Designing a minibinder against holo-[acyl-carrier-protein] synthase

The starting design is an 89-residue minibinder that lays its strands against those of its target, holo-[acyl-carrier-protein] synthase from Bacillales, with its helices alongside. All structures and outcomes here are computed predictions, and real binding may differ.

Target sequence: MIEGTGIDVIEIERVEKAGKRLAERVLTDMERQEFERLEGRRRWEYLAGRYCVKEAYAKANGTGIGTNVSFQDITTVRSENGRPYLTVRREARRLHVSISHTHDLACAQVIIES

Starting binder sequence: QKKPSVTVTRSDDSAKKIYTDKDGNEYIGGVELKLSKSDWKQLKKAVKSGDEDKAEALKKKLIITFKGDINGKLVTTTQYPDGSIEIKQ

Structure prediction before any mutation:
Amino acid sequence: MIEGTGIDVIEIERVEKAGKRLAERVLTDMERQEFERLEGRRRWEYLAGRYCVKEAYAKANGTGIGTNVSFQDITTVRSENGRPYLTVRREARRLHVSISHTHDLACAQVIIES
Amino acid sequence: QKKPSVTVTRSDDSAKKIYTDKDGNEYIGGVELKLSKSDWKQLKKAVKSGDEDKAEALKKKLIITFKGDINGKLVTTTQYPDGSIEIKQ
């Protein structure tokens, strides 16, 4: 049963302009390690996508990013076969996540299922 | 409950899978971002110039469709400018 869904869209150039300060605020330690290995356009696409995922989860959950759920509670993890999946601290429900981008925009969807 | 089921559709590099139709709508893997041709022009200009208020207003006019596989079934999710979401299986 789908209990919630959220979608977010952000400009990649806006994320690039905010730079590493945004990365420090948004990314978990695990995600930051990947961000640091990336360069150029792919680095900012990565950050923009992860930002969108976290905002989309907050929308799907019915809360904003803040007291109940922080950026640091939400991590996109890669499995051994390279497929990323979403983990959230204290979240036991099944999560579905999709991430895409154009030249200018990143977007993501999160679906919460019980 | 066996194991978490998380499906992530990563978009490719922008050079590989972006399709633009005659109306300016962009398609990337299982995602469609839809605006009028005029609004696409304004959005791309606002992004380039860093006009965040204008970009935000135009993004709210997007119709956004995600298609993905959830539990072996195709699920289509559409978000409309009024914030409503339609889910089809």
């Amino acid at each position: 049963m789908i209990e919630g869904t959220g979608i977010d869209v952000i400009e990649i150039e806006r994320v690039e302009k905010a730079g590493k300060r945004l990365a420090e605020r948004v990314l978990t330690d695990m995600e930051r390690q990947e961000f640091e290995r990336l360069e150029g356009r792919r680095r900012w696409e990565y950050l923009a996508g992860r930002y969108c995922v976290k905002e989309a989860y907050a929308k799907a959950n019915g809360t904003g990013i803040g007291t109940n759920v922080s950026f640091q509670d939400i991590t996109t993890v890669r499995s051994e076969n390279g497929r990323p999946y979403l983990t959230v601290r204290r979240e036991a429900r099944r999560l579905h996540v999709s991430i895409s981008h154009t030249h200018d925009l990143a977007c993501a969807q999160v679906i919460i299922e019980s | 409950q066996k194991k978490p089921s998380v499906t992530v559709t990563r978009s490719d590099d922008s050079a590989k899978k972006i399709y633009t139709d005659k109306d300016g709508n962009e398609y990337i893997g299982g995602v469609e971002l839809k605006l009028s041709k005029s609004d696409w022009k304004q959005l791309k200009k606002a992004v380039k110039s860093g006009d965040e208020d204008k970009a935000e207003a135009l993004k709210k006019k997007l119709i956004i469709t995600f298609k993905g596989d959830i539990n072996g079934k195709l699920v289509t999710t559409t978000q409309y400018p009024d914030g409503s979401i339609e889910i089809k299986q």

The binder's Ile64, Phe66 and Ile70 cover a stretch of target strands that includes Ile7, Cys107 and Ile111. From the binder's second helix, Glu52 and Glu56 form salt bridges with target Arg14, and Lys59 forms one with target Glu11. Each step makes substitutions in the parent, the best binder so far, and is compared with it.

What does K41A do in the binder's first helix?

Result: Predicted binding is essentially unchanged, and the parent stays. Neither lysine nor alanine keeps in contact with the target, so this charge seems dispensable.

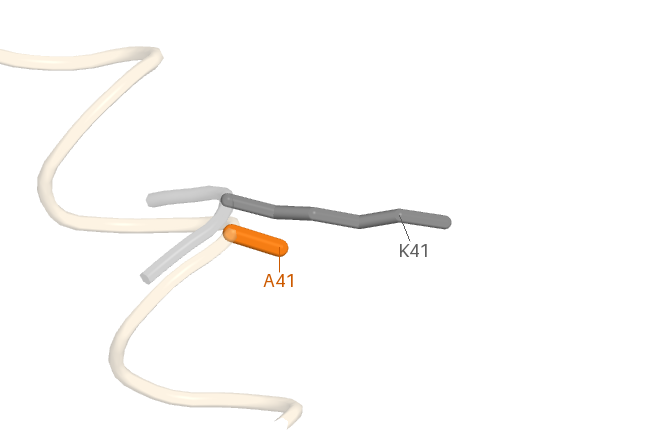
K41A has no target residue near enough to draw; close-ups show the old side chain in gray, the new in orange and target residues in blue. Here and below, any dashes link polar atoms that lie close in one sampled model; the text goes by what most predictions agree on, which may be fewer bonds.

How does S5Y/A55E, in the first strand and second helix, fare?

Result: It is predicted to weaken binding greatly. Tyr5 lacks the backbone hydrogen bond that Ser5 makes to target His96. Glu55 puts a negative charge beside target Glu11, where alanine sits snugly, and the binder moves. Repulsion is a plausible cause, but either substitution could be responsible.

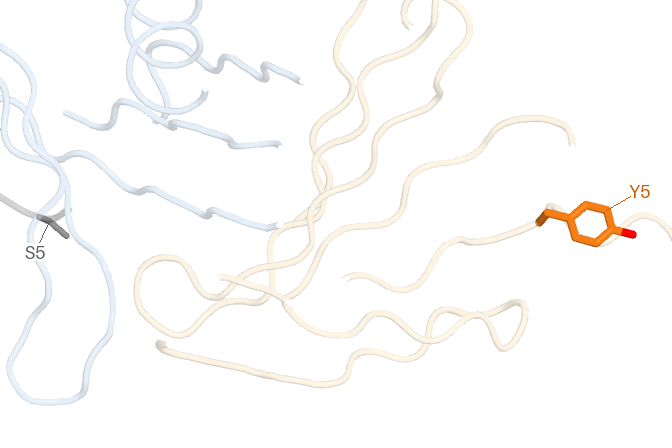
S5Y, with the old binder overlaid on the new pose and no target residue in range.

What about R10A/Q79E, both in strands?

Result: The pair is expected to hurt. Ala10 removes a positive charge near target Arg78 but only grazes target Thr102. Glu79 still lies against target Ile7, and a charge may suit that nonpolar neighbor less than glutamine does. The binder also repositions, taking its Ile18 and Ile28 off target Thr102.

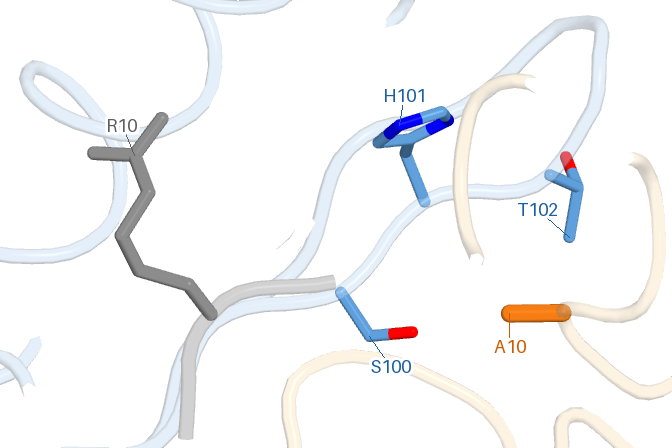
R10A near target Ser100, His101 and Thr102, with the old binder overlaid on the new pose.

What follows from I18T in the second strand?

Result: The prediction hardly moves, and the parent is retained. Ile18 rests on target Thr102 and His103, while the smaller, polar threonine holds neither as the binder settles differently. Those contacts appear to be expendable.

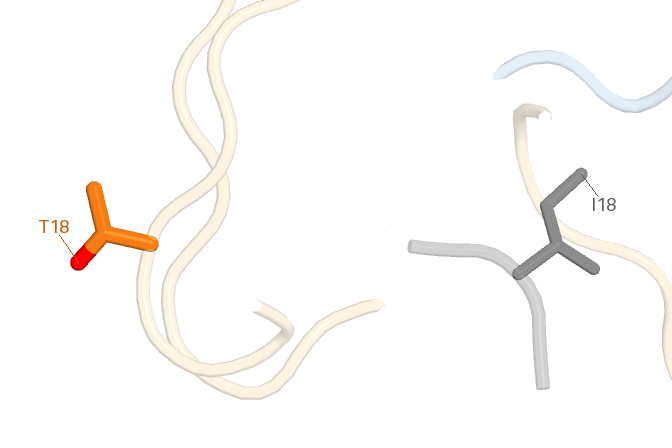
I18T, with the old binder overlaid on the new pose and no target residue in range.

How does the binder respond to K3P/I87P, near its two ends?

Result: This is a predicted loss. Lys3 only brushes target Arg94, but Ile87 has a nonpolar contact with target Ile2. The prolines keep neither, and the binder's placement changes. Proline lacks a backbone hydrogen-bond donor, so it may also disturb the strand at position 87.

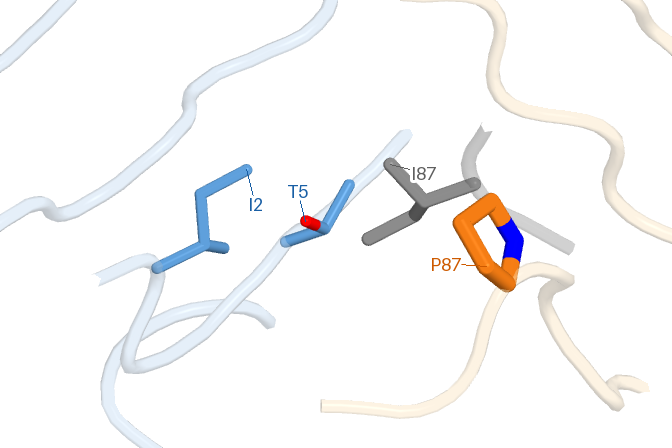
I87P with target Ile2 and Thr5.

What is the effect of K44G/L62Q, in the first helix and a loop?

Result: A large loss is predicted, and the binder can no longer be placed reliably. The old contacts explain little, since Lys44 merely skims target Asp104 and Leu62 target Val9. Glycine can loosen a helix and glutamine can disrupt nonpolar packing, so the binder's own fold may suffer.

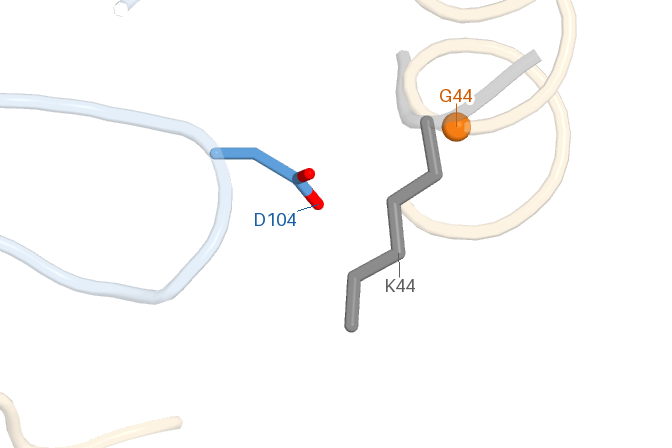
K44G near target Asp104, with the variant overlaid on the earlier design's pose.

Where does I28V/E32R, in the third strand, lead?

Result: It is predicted to strengthen binding and becomes the parent. Val28 touches target Thr102 just as isoleucine does. Position 32 reverses its charge but has no lasting target contact either way. The contacts do not explain the gain, and neither substitution can be credited alone.

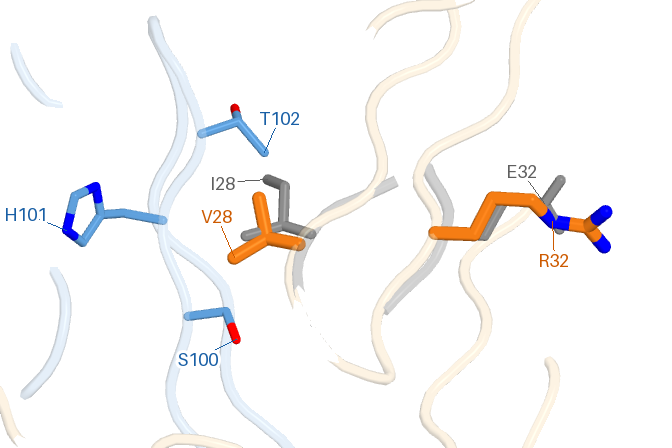
I28V/E32R with target Ser100, His101 and Thr102.

What happens with V8I/V28I, which lengthens two strand side chains?

Result: The change is expected to hurt. Val8 sits against target Ser98 in the parent, whereas Ile8 only just reaches target Ile99. The restored Ile28 misses target Thr102, and binder Leu33 loses its hold there too. Valine may fit better at one or both positions.

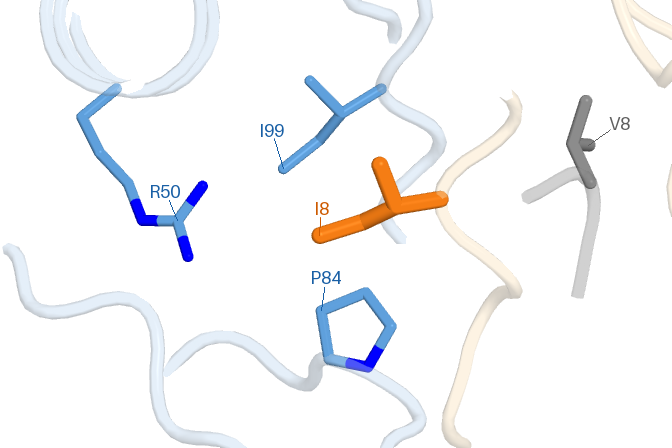
V8I with target Arg50, Pro84 and Ile99, the old binder overlaid on the new pose.

How does S11T/F66Y, in a loop and the fourth strand, compare?

Result: Binding is predicted to weaken. Thr11 adds a glancing contact with target Ile99. Tyr66 keeps the phenylalanine's contacts and adds hydrogen bonds to the backbone of target Cys107 and Ala108. These may not repay the cost of stripping water from a hydroxyl, though Thr11 could also be at fault.

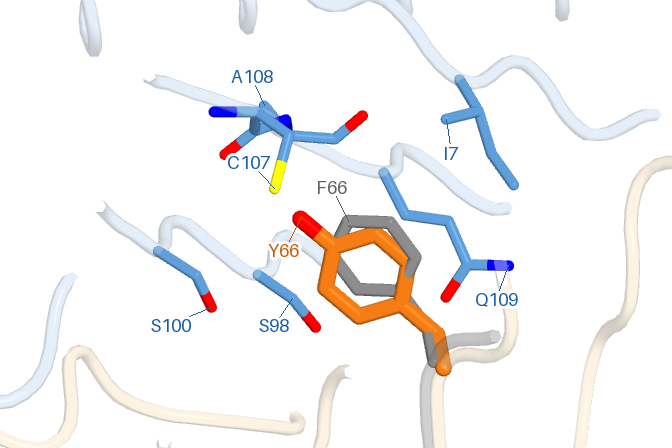
F66Y among target Ile7, Ser98, Ser100, Cys107, Ala108 and Gln109.

What does G68M bring to the fourth strand?

Result: A gain is predicted, and this design takes over as parent. Glycine offers the target no side chain, while methionine spreads across target His96, Val97, Ser98, Gln109 and Ile111. Its flexible, nonpolar chain probably fills empty space between the proteins, and as the only substitution it earns the credit.

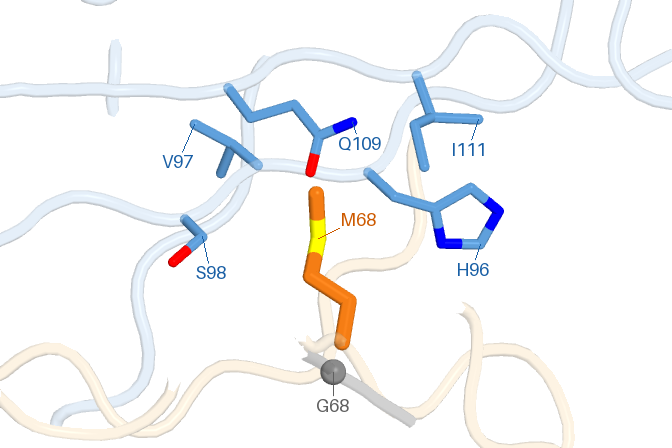
G68M with target His96, Val97, Ser98, Gln109 and Ile111.

What about F66L, nearby on that strand?

Result: Leucine is expected to hurt. It keeps target Ile7 and Gln109 but gives up target Ser98, Cys107 and Ala108. The binder moves, and its Thr77 no longer nestles against target Gln109. This patch seems to need the breadth of a ring, since leucine is also nonpolar yet covers less.

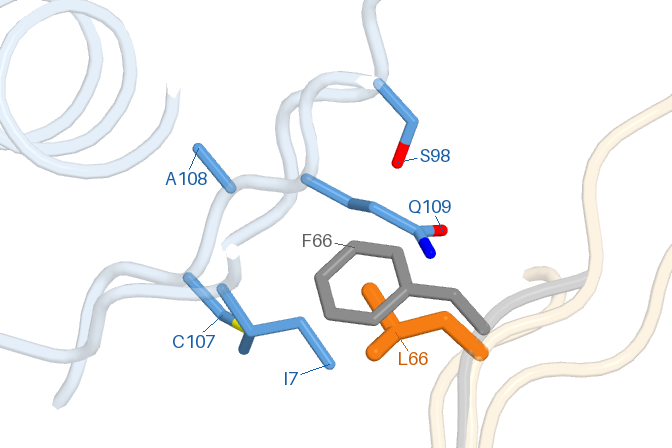
F66L with target Ile7, Ser98, Cys107, Ala108 and Gln109.

What comes of I87V in the sixth strand?

Result: There is no clear predicted difference, so Ile87 stays. The shorter valine scarcely reaches target Ile2, and binder Val31 slips off target Ser100. A close fit to Ile2 therefore seems unnecessary, which suggests that the earlier proline pair suffered for some other reason.

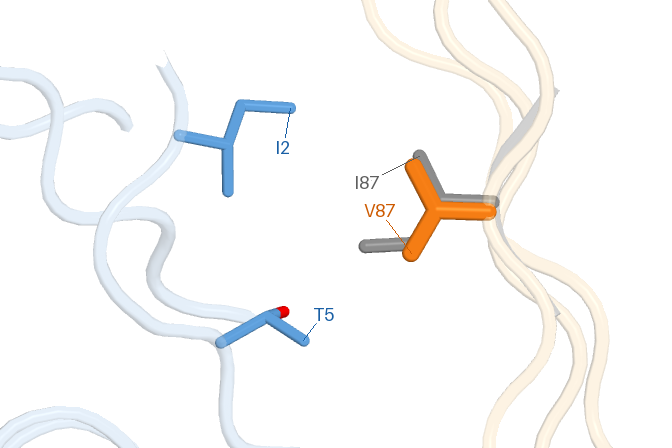
I87V with target Ile2 and Thr5.

How does L33I/E56K, in the third strand and second helix, turn out?

Result: The pair is predicted to weaken binding. Position 33 touches the target only lightly with either residue. Lys56 ends a like-charge approach to target Glu11 but forfeits the salt bridge to target Arg14, and binder Glu52 loses its close fit to that arginine as the binder shifts. The bridge may be worth more than the repulsion costs, although Ile33 could contribute.

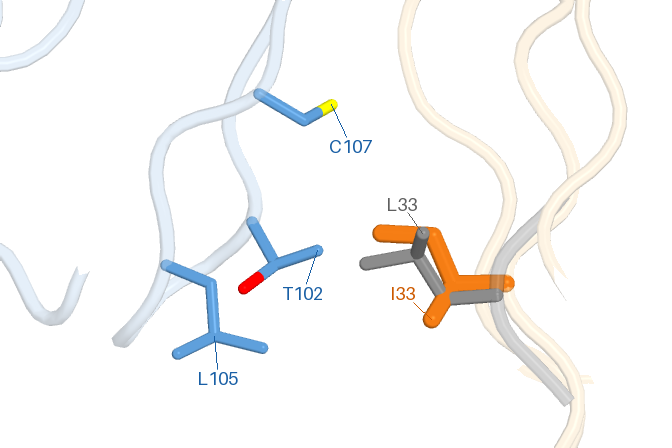
L33I with target Thr102, Leu105 and Cys107.

What does V6W/T77V do in the first and fifth strands?

Result: It is expected to hurt badly. Position 6 has no stable target contact in either parent or variant. Valine resembles threonine in shape but has no hydroxyl, and Val77 loses both the hydrogen bond and the packing with target Gln109. Binder Phe66 also parts from target Ser98 and Cys107. The missing bond is a likely factor, but the bulky tryptophan cannot be ruled out.

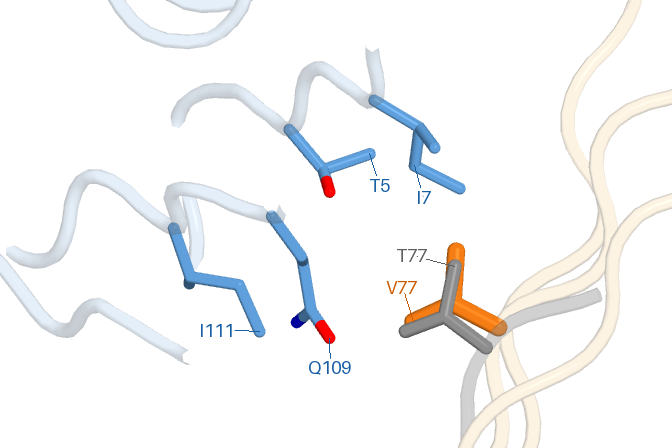
T77V with target Thr5, Ile7, Gln109 and Ile111.

How does K17A/G29S, in the second and third strands, fare?

Result: This is a predicted gain and the new parent. Position 17 stays clear of the target, while Ser29 supplies a hydroxyl and gains a hydrogen bond to target Ser98. The binder resettles, so that its Pro4 meets target Glu80 and Asn81 and its Arg10 bridges to target Glu45. In exchange, binder Ile18 leaves target Thr102 and His103, and binder Glu26 loses a hydrogen bond to Thr102. The benefit could come from either substitution and the new placement.

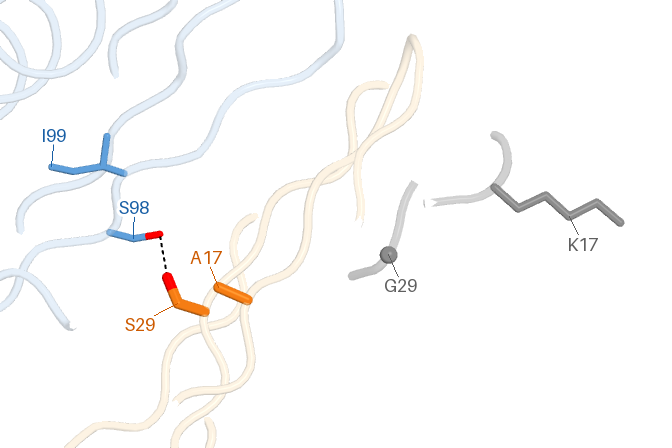
K17A/G29S with target Ser98 and Ile99, the old binder overlaid on the new pose.

What follows from V6K/V47K, in the first strand and first helix?

Result: Predicted binding weakens sharply. Lys6 drops a faint contact with target Asn81. Lys47 forms a salt bridge with target Asp104 but loses valine's contact with target Glu11. The binder moves, undoing the contacts of its Pro4 and the hydrogen bond from its Arg10 to the backbone of target His101. The new bridge apparently cannot offset these losses.

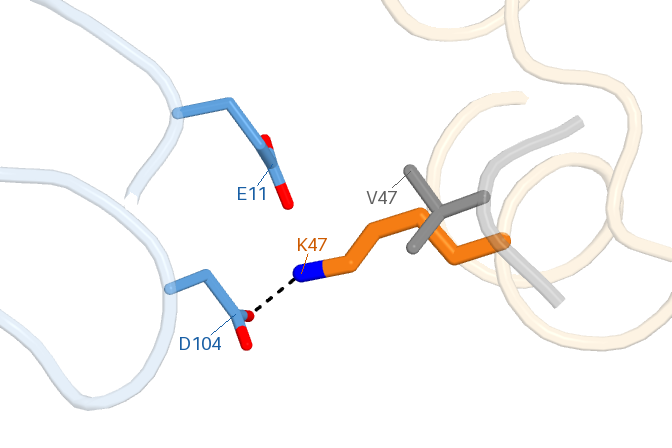
V47K with target Glu11 and Asp104, the old binder overlaid on the new pose.

The best design overall carries K17A/I28V/G29S/E32R/G68M. It is predicted to bind far better than the start, and its interface is modelled with confidence.

Final binder sequence: QKKPSVTVTRSDDSAKAIYTDKDGNEYVSGVRLKLSKSDWKQLKKAVKSGDEDKAEALKKKLIITFKMDINGKLVTTTQYPDGSIEIKQ

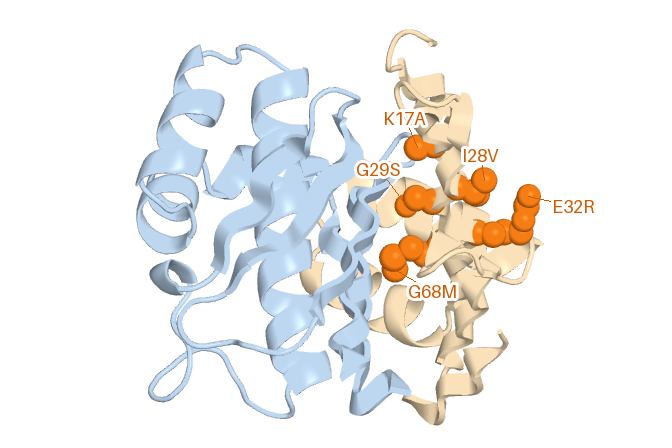
The final complex, with the target pale blue, the binder pale orange and side chains that differ from the start as orange spheres.

The predictions favor broad nonpolar coverage of the target's strands from Ile7 to Ile111. The clearest evidence is for phenylalanine at binder position 66 and methionine at 68, flanked by Ile64 and Ile70. Around them, the favored design has small hydroxyl side chains, with Ser29 bonding to target Ser98 and Thr77 to target Gln109. It also matches charges, pairing binder Glu52 and Glu56 with target Arg14, binder Lys59 with target Glu11, and binder Arg10 with target Glu45. Binder positions 18, 41 and 87 tolerate the smaller residues tried singly.

The predictions argue against shrinking the ring at binder position 66. Less certainly, because these were tried in pairs, they disfavor an acid at 55 beside target Glu11, lysine at 56, loss of the hydroxyl at 77, long or bulky residues at 6, and glycine or proline within helices and strands. They favor judging a new hydrogen bond or salt bridge by its effect on the whole interface.